Mutations in a minibinder against a DUF1436 protein

The target was a DUF1436 domain-containing protein from Enterobacterales, possibly a single domain of it.

Target sequence: MQKYDAIIYEFGDKYFIIQRSKQEKRHAESASENVALTAVLPTNVDITTLGKEALTAIDNYGLVDPAYDPWELKELRKQLCGWVGARSYTGLIKNCRIVLLYKDFDEEKIKVIPFDNHNIKAWESMMNDEIIVLPIDATIDDIGAAIDKAFSISTYHPERKNK

Starting binder, 81 residues: HLPFKELIEIGKKLLSHLSLDQIEEVLYLTIVYYIRVEDINKHGDDDDKVTVDEFVEQVHKMLKLPVSKDDVREALAIVQQ

Backbone model:
């Protein structure tokens, strides 16, 4: 089971690219924890720059130890809000879009996953029917274009997504 | 509210039909969602407010059998101590 991930928040006309690491302190199956904000980009950034920064974040997976235990949830949310400039966690989740990147070494794929964030009472969830699958050796430009496309698909933007 | 390891010890007593892994997962997800709901109630609009039944449904759908909605209700009661 070898995979890296990174997460991108779109908030306030910016992309916030977040490096993650494996959270090993939970008794159940491990998840990733956000460990660093590695890039802040305007949403009109060129796809080459977007793909480069995203690939760097995902390839640096695990290089920074988690700062918090997984149950230190207020600290984790305060960190995220501070990175993106959100005044509250509710303000962030009502107004962001989310894309997750997976590099899956067993399948030899990069998966670019738009999130459904339409309802703040529900969990943010992967749009499994909309996953963009790339070969693991995809170019920086392919990755950047896939991220752009995934954001055009993802929900929970203040404006309606029906274009 | 109480530190997570203390909540686990209470869960071992009150959710004793579940495995340790299941107790840990239901309490963790309940805490994650509880803190989200607290923030929503503080900063959200009136129609953003979450009822107990909505809470239980949202947490339960992320869990596997044999964890029931009643187990989630018990977990919420534990977390609210």
């Amino acid at each position: 089971m070898q995979k890296y991930d990174a997460i991108i928040y779109e908030f306030g006309d910016k992309y916030f690219i977040i490096q993650r690491s494996k959270q090993e302190k939970r008794h159940a199956e491990s998840a990733s924890e956000n460990v660093a904000l590695t890039a802040v980009l305007p949403t009109n950034v060129d796809i080459t720059t977007l793909g480069k920064e995203a690939l760097t974040a995902i390839d640096n997976y695990g290089l920074v130890d988690p700062a918090y235990d997984p149950w230190e949830l207020k600290e984790l949310r305060k960190q995220l809000c501070g990175w993106v400039g959100a005044r509250s966690y509710t303000g962030l989740i009502k107004n962001c879009r989310i894309v997750l990147l997976y590099k899956d070494f067993d399948e030899e794929k990069i998966k670019v996953i738009p999130f459904d964030n339409h309802n703040i009472k529900a969990w943010e969830s992967m749009m499994n029917d909309e996953i963009i699958v790339l070969p693991i050796d995809a170019t920086i430009d392919d990755i950047g274009a896939a991220i752009d496309k995934a954001f055009s698909i993802s929900t929970y933007h203040p404006e309606r997504k029906n274009k | 509210h109480l530190p997570f390891k203390e909540l686990i010890e209470i869960g071992k007593k009150l959710l004793s039909h579940l495995s340790l892994d299941q107790i840990e997962e239901v309490l963790y997800l309940t805490i994650v969602y509880y803190i989200r709901v607290e923030d929503i109630n503080k900063h959200g609009d009136d129609d953003d407010k979450v009822t107990v039944d909505e809470f239980v449904e949202q947490v339960h759908k992320m869990l596997k059998l044999p964890v029931s909605k009643d187990d989630v209700r018990e977990a919420l009661a534990i977390v609210q101590q």

The site combined helices and loops. It offered nonpolar surface at P70, W71, L73 and W123, positive charges at R26, K74, R77, K94 and K121, and an accessible backbone around I120 and A122. The starting binder met it mainly through helix 2, the following loop and helix 3. All structures were models, and whether a mutation strengthened, weakened or maintained binding was computed rather than measured.

1. M62→Y, in helix 3, weakened predicted binding. Both side chains lay against target W123, but with tyrosine, binder Q58 lost its hydrogen bond to W123 and its packing with target K121. Although binder Y28 gained contact with target W71, the rigid ring may have fitted less well than flexible methionine. The starting binder remained the working design.

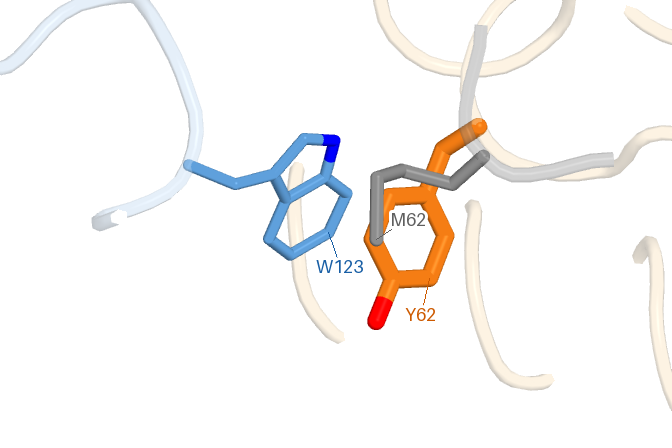
M62→Y beside target W123, with the old side chain in gray, the new one in orange and target residues in blue. Throughout, dashed lines are the polar contacts of just the one model drawn; a bond that most other predictions lack is treated as absent in the text.

2. L29→I and I31→V in helix 2, with M62→K in helix 3, had a positive predicted effect. L29 had only grazed target W123, whereas I29 rested against it. V31 kept the contact with target L73, and K62 stayed on W123, where lysine's long carbon chain could substitute for methionine's. Closer packing around the tryptophan was a plausible explanation, though no mutation was isolated. This variant became the working design.

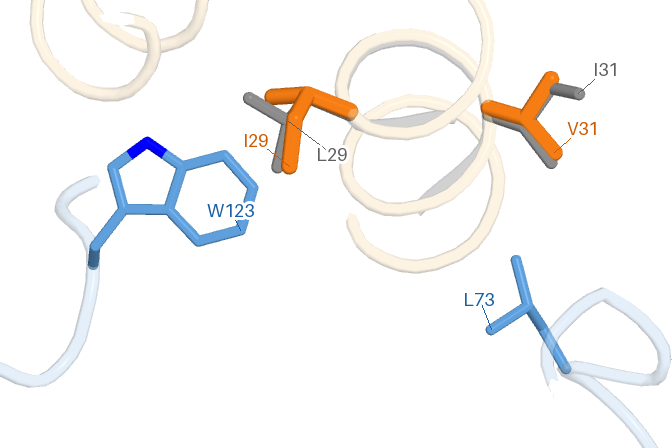
I31→V and L29→I with target L73 and W123.

3. With Q58→Y in helix 3, predicted binding was weaker. Tyrosine preserved the contacts with target K121 and A122 and the backbone hydrogen bond to W123, but lost glutamine's packing against W123. A slimmer side chain seemed to suit this spot better, and Q58 was retained.

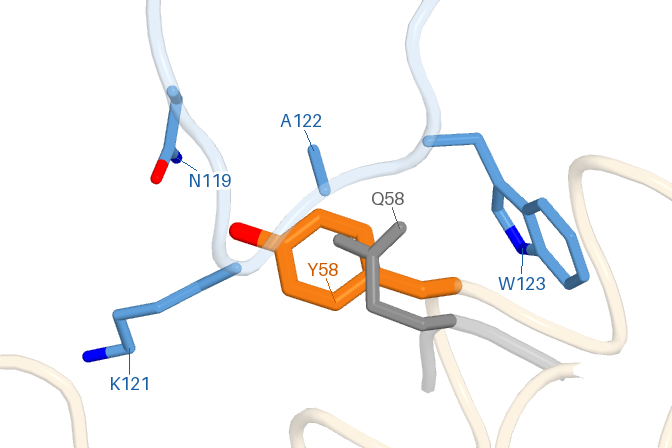
Q58→Y near target K121, A122 and W123.

4. Y28→I in helix 2 and Q58→W in helix 3 together had a strongly negative predicted effect. Y28 had lain across target R26 and P70 and hydrogen-bonded to the P70 backbone, while Q58 had fitted along K121, A122 and W123. The variant could not be placed reliably on the target, so its contacts were unknown. Losing the ring at 28, adding bulk at 58, or both could have been responsible. Neither was kept.

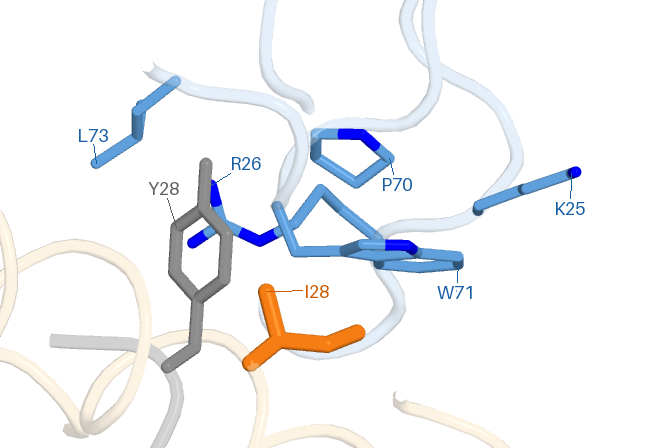
Y28→I near target R26, P70, W71 and L73.

5. Combining E38→R in helix 2 with E54→Q and K62→P in helix 3 made predicted binding much weaker. Again no dependable arrangement emerged. E38 had been at the edge of target K74, E54 had formed a salt bridge with K121, and K62 had touched W123. Arginine could repel K74, glutamine lacked the charge for a salt bridge, and proline tends to disrupt helices, but these costs could not be separated. The working design stood.

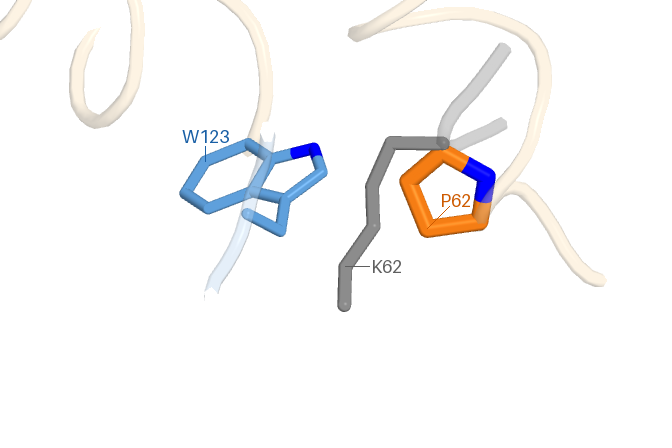
K62→P beside target W123.

6. E74→M, in the binder's helix 4, strengthened predicted binding. Neither side chain touched the target consistently, so direct contacts did not explain the gain. Elsewhere, the binder's N-terminus settled onto the target: H1 lay against W71, and the backbones of L2 and F4 hydrogen-bonded to W71 and D69, respectively. In exchange, binder F4 left W71, Y28 lost its bond to P70, and V31 left L73. The mutation may have acted indirectly through the binder's own packing, and it was carried forward.

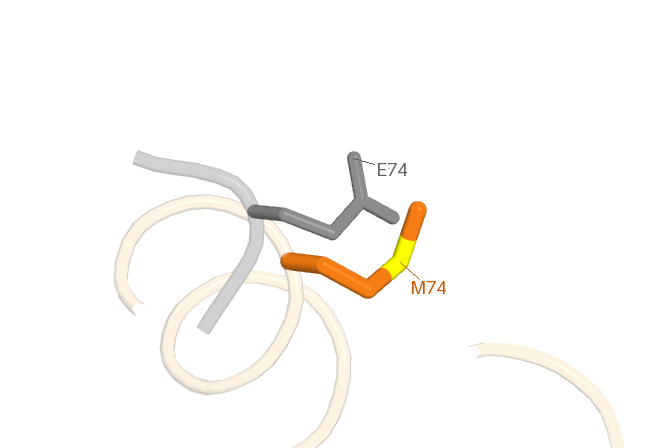
E74→M, with no target residue close enough to be drawn.

7. D45→Y, in the loop after helix 2, left predicted binding essentially unchanged. D45 had formed a salt bridge with target K94 but sat near the like-charged E159. Tyrosine only brushed K94, and binder D48 was no longer close to E159. Lost attraction and relieved repulsion may have cancelled out. D45 stayed.

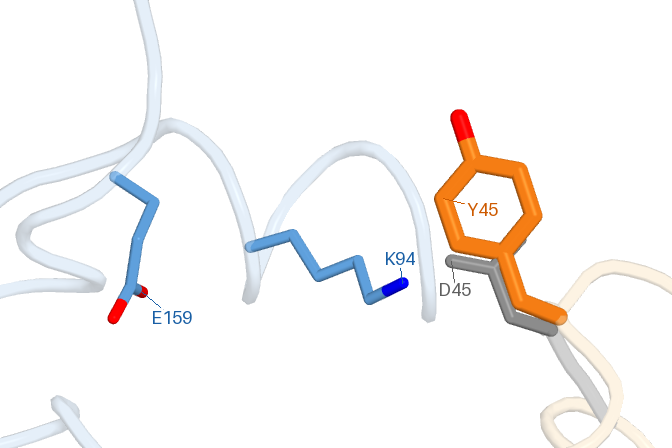
D45→Y with target K94 and E159.

8. For E38→N in helix 2 plus V79→A in helix 4, the predicted effect was strongly negative. E38 had lightly touched target K74 and V79 had leaned on W71; neither replacement held a steady contact. The N-terminal contacts of H1, L2 and F4 described above disappeared, and F4 returned to W71. Either the lost charge or the smaller nonpolar side chain could have destabilized that arrangement. The variant was set aside.

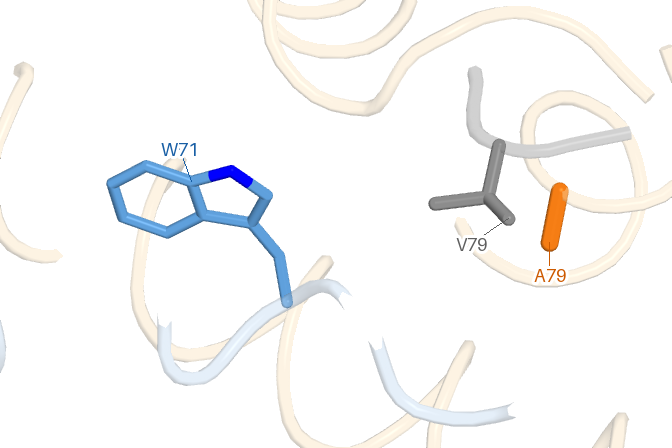
V79→A beside target W71.

9. D21→E and R36→K, both in helix 2, gave stronger predicted binding. D21 had by then only skimmed target H27, and E21 made no lasting contact. K36 kept arginine's hydrogen bonds to the backbones of target I120 and A122 and added a salt bridge to E124, which R36 had made in the starting binder but had since lost. Lysine's compact charged tip may have fitted these partners better, although it was not tested alone. Both mutations entered the working design.

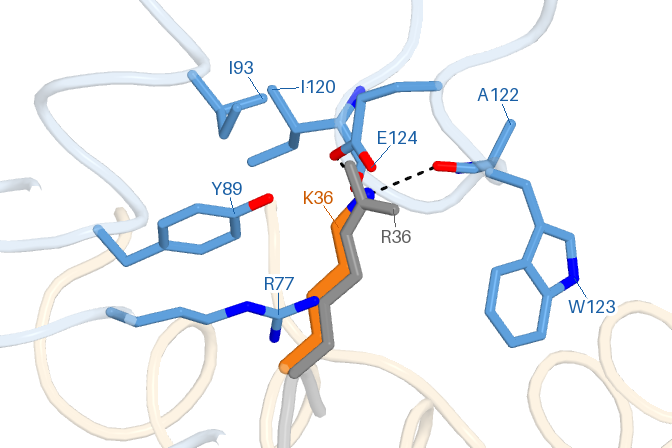
R36→K among target residues including I120, A122 and E124.

10. Y28→E in helix 2 with K62→F in helix 3 sharply weakened predicted binding. Glutamate abandoned target R26 and P70 for H27, A28 and W71, hydrogen-bonding to the A28 backbone. F62 still touched W123, but the N-terminal contacts were lost. The pair removed a broad ring at 28 and introduced one at 62, where tyrosine had already fared poorly, so either could have contributed. Both were dropped.

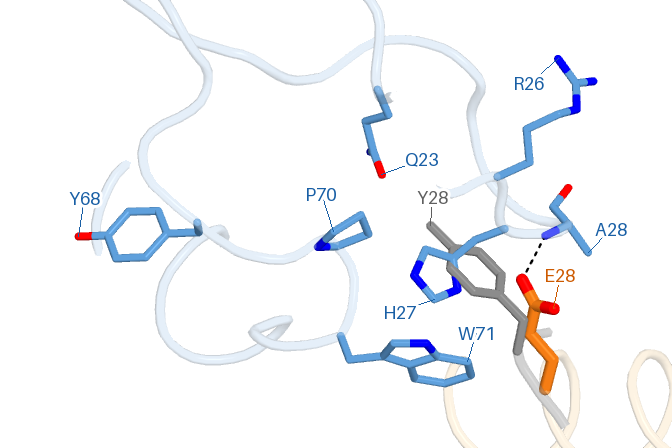
Y28→E near target R26, H27, A28, P70 and W71.

11. Predicted binding was much weaker with K36→T in helix 2 and D45→Y in the following loop. Threonine hydrogen-bonded to target R77 in place of lysine's links to I120, A122 and E124. Y45 rested against target K94 without a salt bridge, and the N-terminus again lost its hold. Since D45→Y alone had been neutral in an earlier working design, the short, uncharged threonine was the likelier cause. The working design was unchanged.

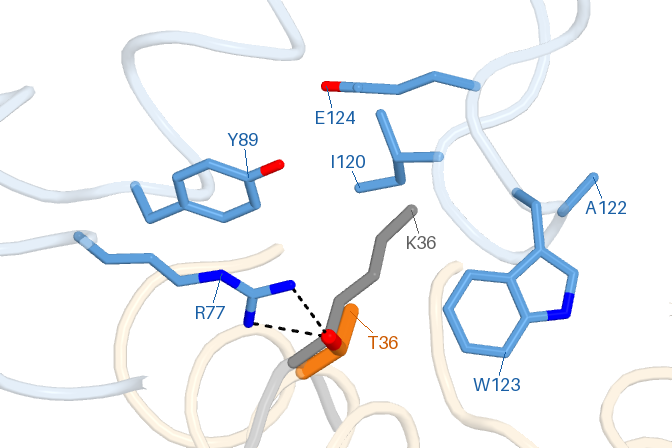
K36→T near target R77, I120, A122 and E124.

12. H1→L at the N-terminus and E54→Q in helix 3 produced a large negative predicted effect. Leucine did not maintain histidine's contact with target W71, and the backbone hydrogen bonds of L2 and F4 vanished. Q54 made only a glancing contact with target K121, where E54 had formed a salt bridge. This variant could not distinguish the two losses and was discarded.

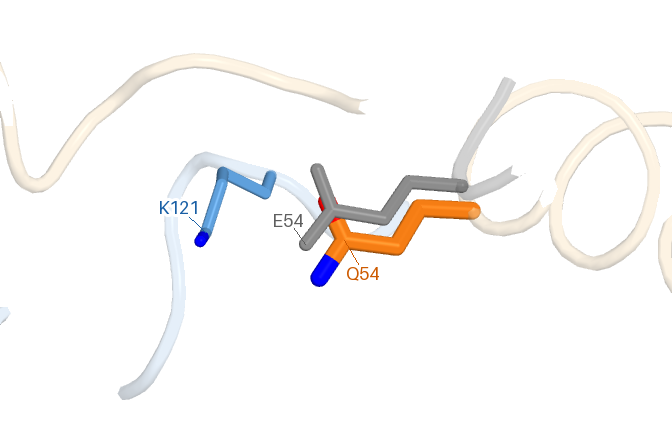
E54→Q beside target K121.

13. K62→W alone, in helix 3, made predicted binding far weaker. Tryptophan touched target W123 as lysine had, yet the distant contacts of H1, L2 and F4 rearranged, with F4 back on W71. Every variant with an aromatic residue at 62 had fared worse, suggesting that a bulky ring there disturbed the binder's seating. K62 was retained.

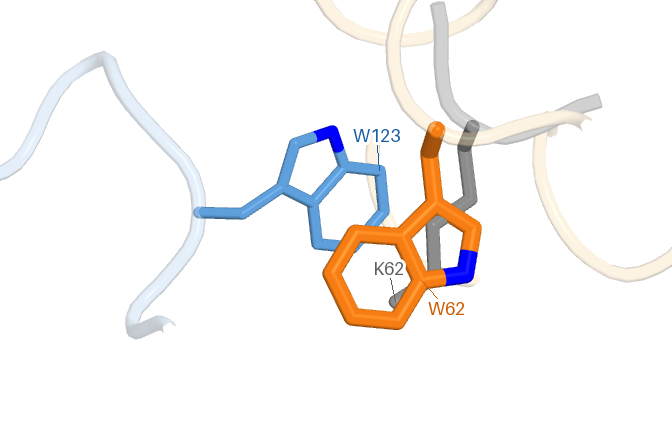
K62→W beside target W123.

14. The predicted effect of I29→D, in helix 2, was strongly negative. Aspartate remained against target W123, but put a carboxylate where a hydrocarbon had covered the indole ring. The cost of shielding that charge from water was a likely explanation. The N-terminal contacts were also lost, and I29 stayed.

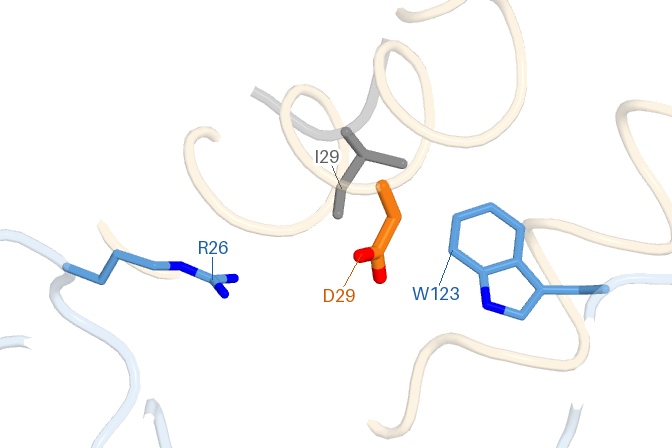
I29→D with target R26 and W123.

15. Y28→S, in helix 2, left predicted binding much weaker. Serine touched target W71 instead of spanning R26 and P70, and the N-terminus lost its contacts. Like isoleucine and glutamate in the earlier pairs, it lacked a flat ring to lay against arginine and proline. This single mutation supported the inference that the ring mattered, and Y28 was kept.

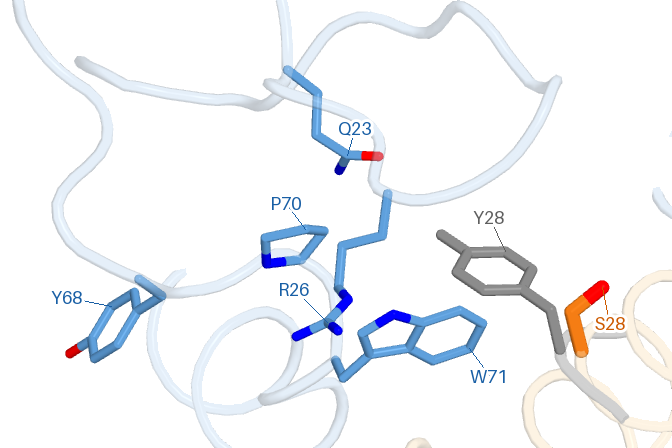
Y28→S near target R26, P70 and W71.

16. H1→L alone, at the N-terminus, greatly weakened predicted binding. The contact with target W71 disappeared, along with the backbone hydrogen bonds of L2 and F4 and the packing of F4 against target P70. Histidine's ring may have anchored the segment on the tryptophan in a way leucine could not. This mutation could account for the loss in variant 12, leaving the cost of E54→Q unresolved. It was not adopted.

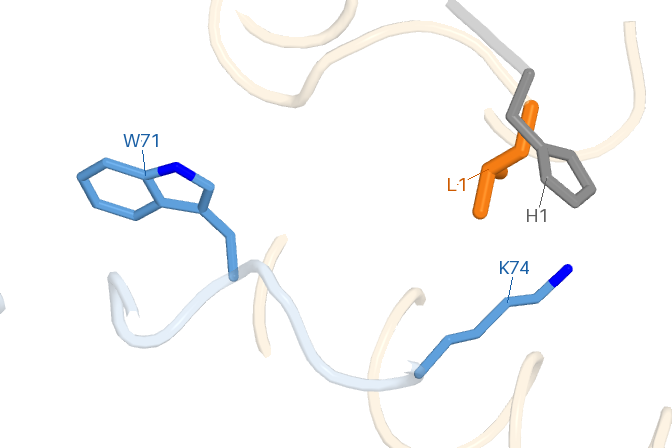
H1→L near target W71 and K74.

The best design was variant 9, carrying D21→E, L29→I, I31→V, R36→K, M62→K and E74→M. Its predicted binding was far stronger than the starting binder's, and its interface was modelled with confidence.

Final sequence: HLPFKELIEIGKKLLSHLSLEQIEEVLYITVVYYIKVEDINKHGDDDDKVTVDEFVEQVHKKLKLPVSKDDVRMALAIVQQ

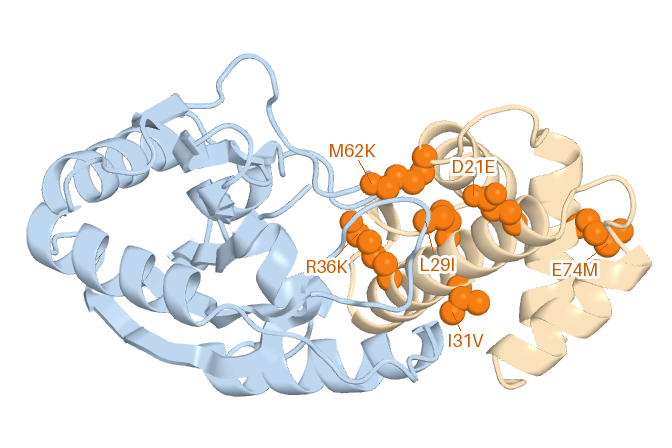
The final complex, with the target in pale blue, the binder in pale orange and side chains differing from the start as orange spheres.

Overall, the predictions favored a binder that enclosed both target tryptophans. W71 was met by binder H1, V31, Y34, I35 and V79, and W123 by I29, V32, Y33 and K62. Single mutations supported histidine at 1, tyrosine at 28 across target R26 and P70, a nonpolar residue at 29, and slender, flexible side chains at 58 and 62. Methionine at binder position 74 helped without steadily touching the target.

Around this core, the predictions favored lysine at 36, reaching the target's I120 and A122 backbone and E124, though that evidence came from paired mutations. The final model also matched binder E25, E38, D48 and E54 with target R26, K74, K94 and K121, respectively, and hydrogen-bonded binder D39 and I40 to T90. None of these was tested alone, while the salt bridge from binder D45 appeared dispensable. The predictions argued against aromatic bulk at 58 or 62, an acid at 29, a short side chain at 36, and removing the rings at 1 or 28.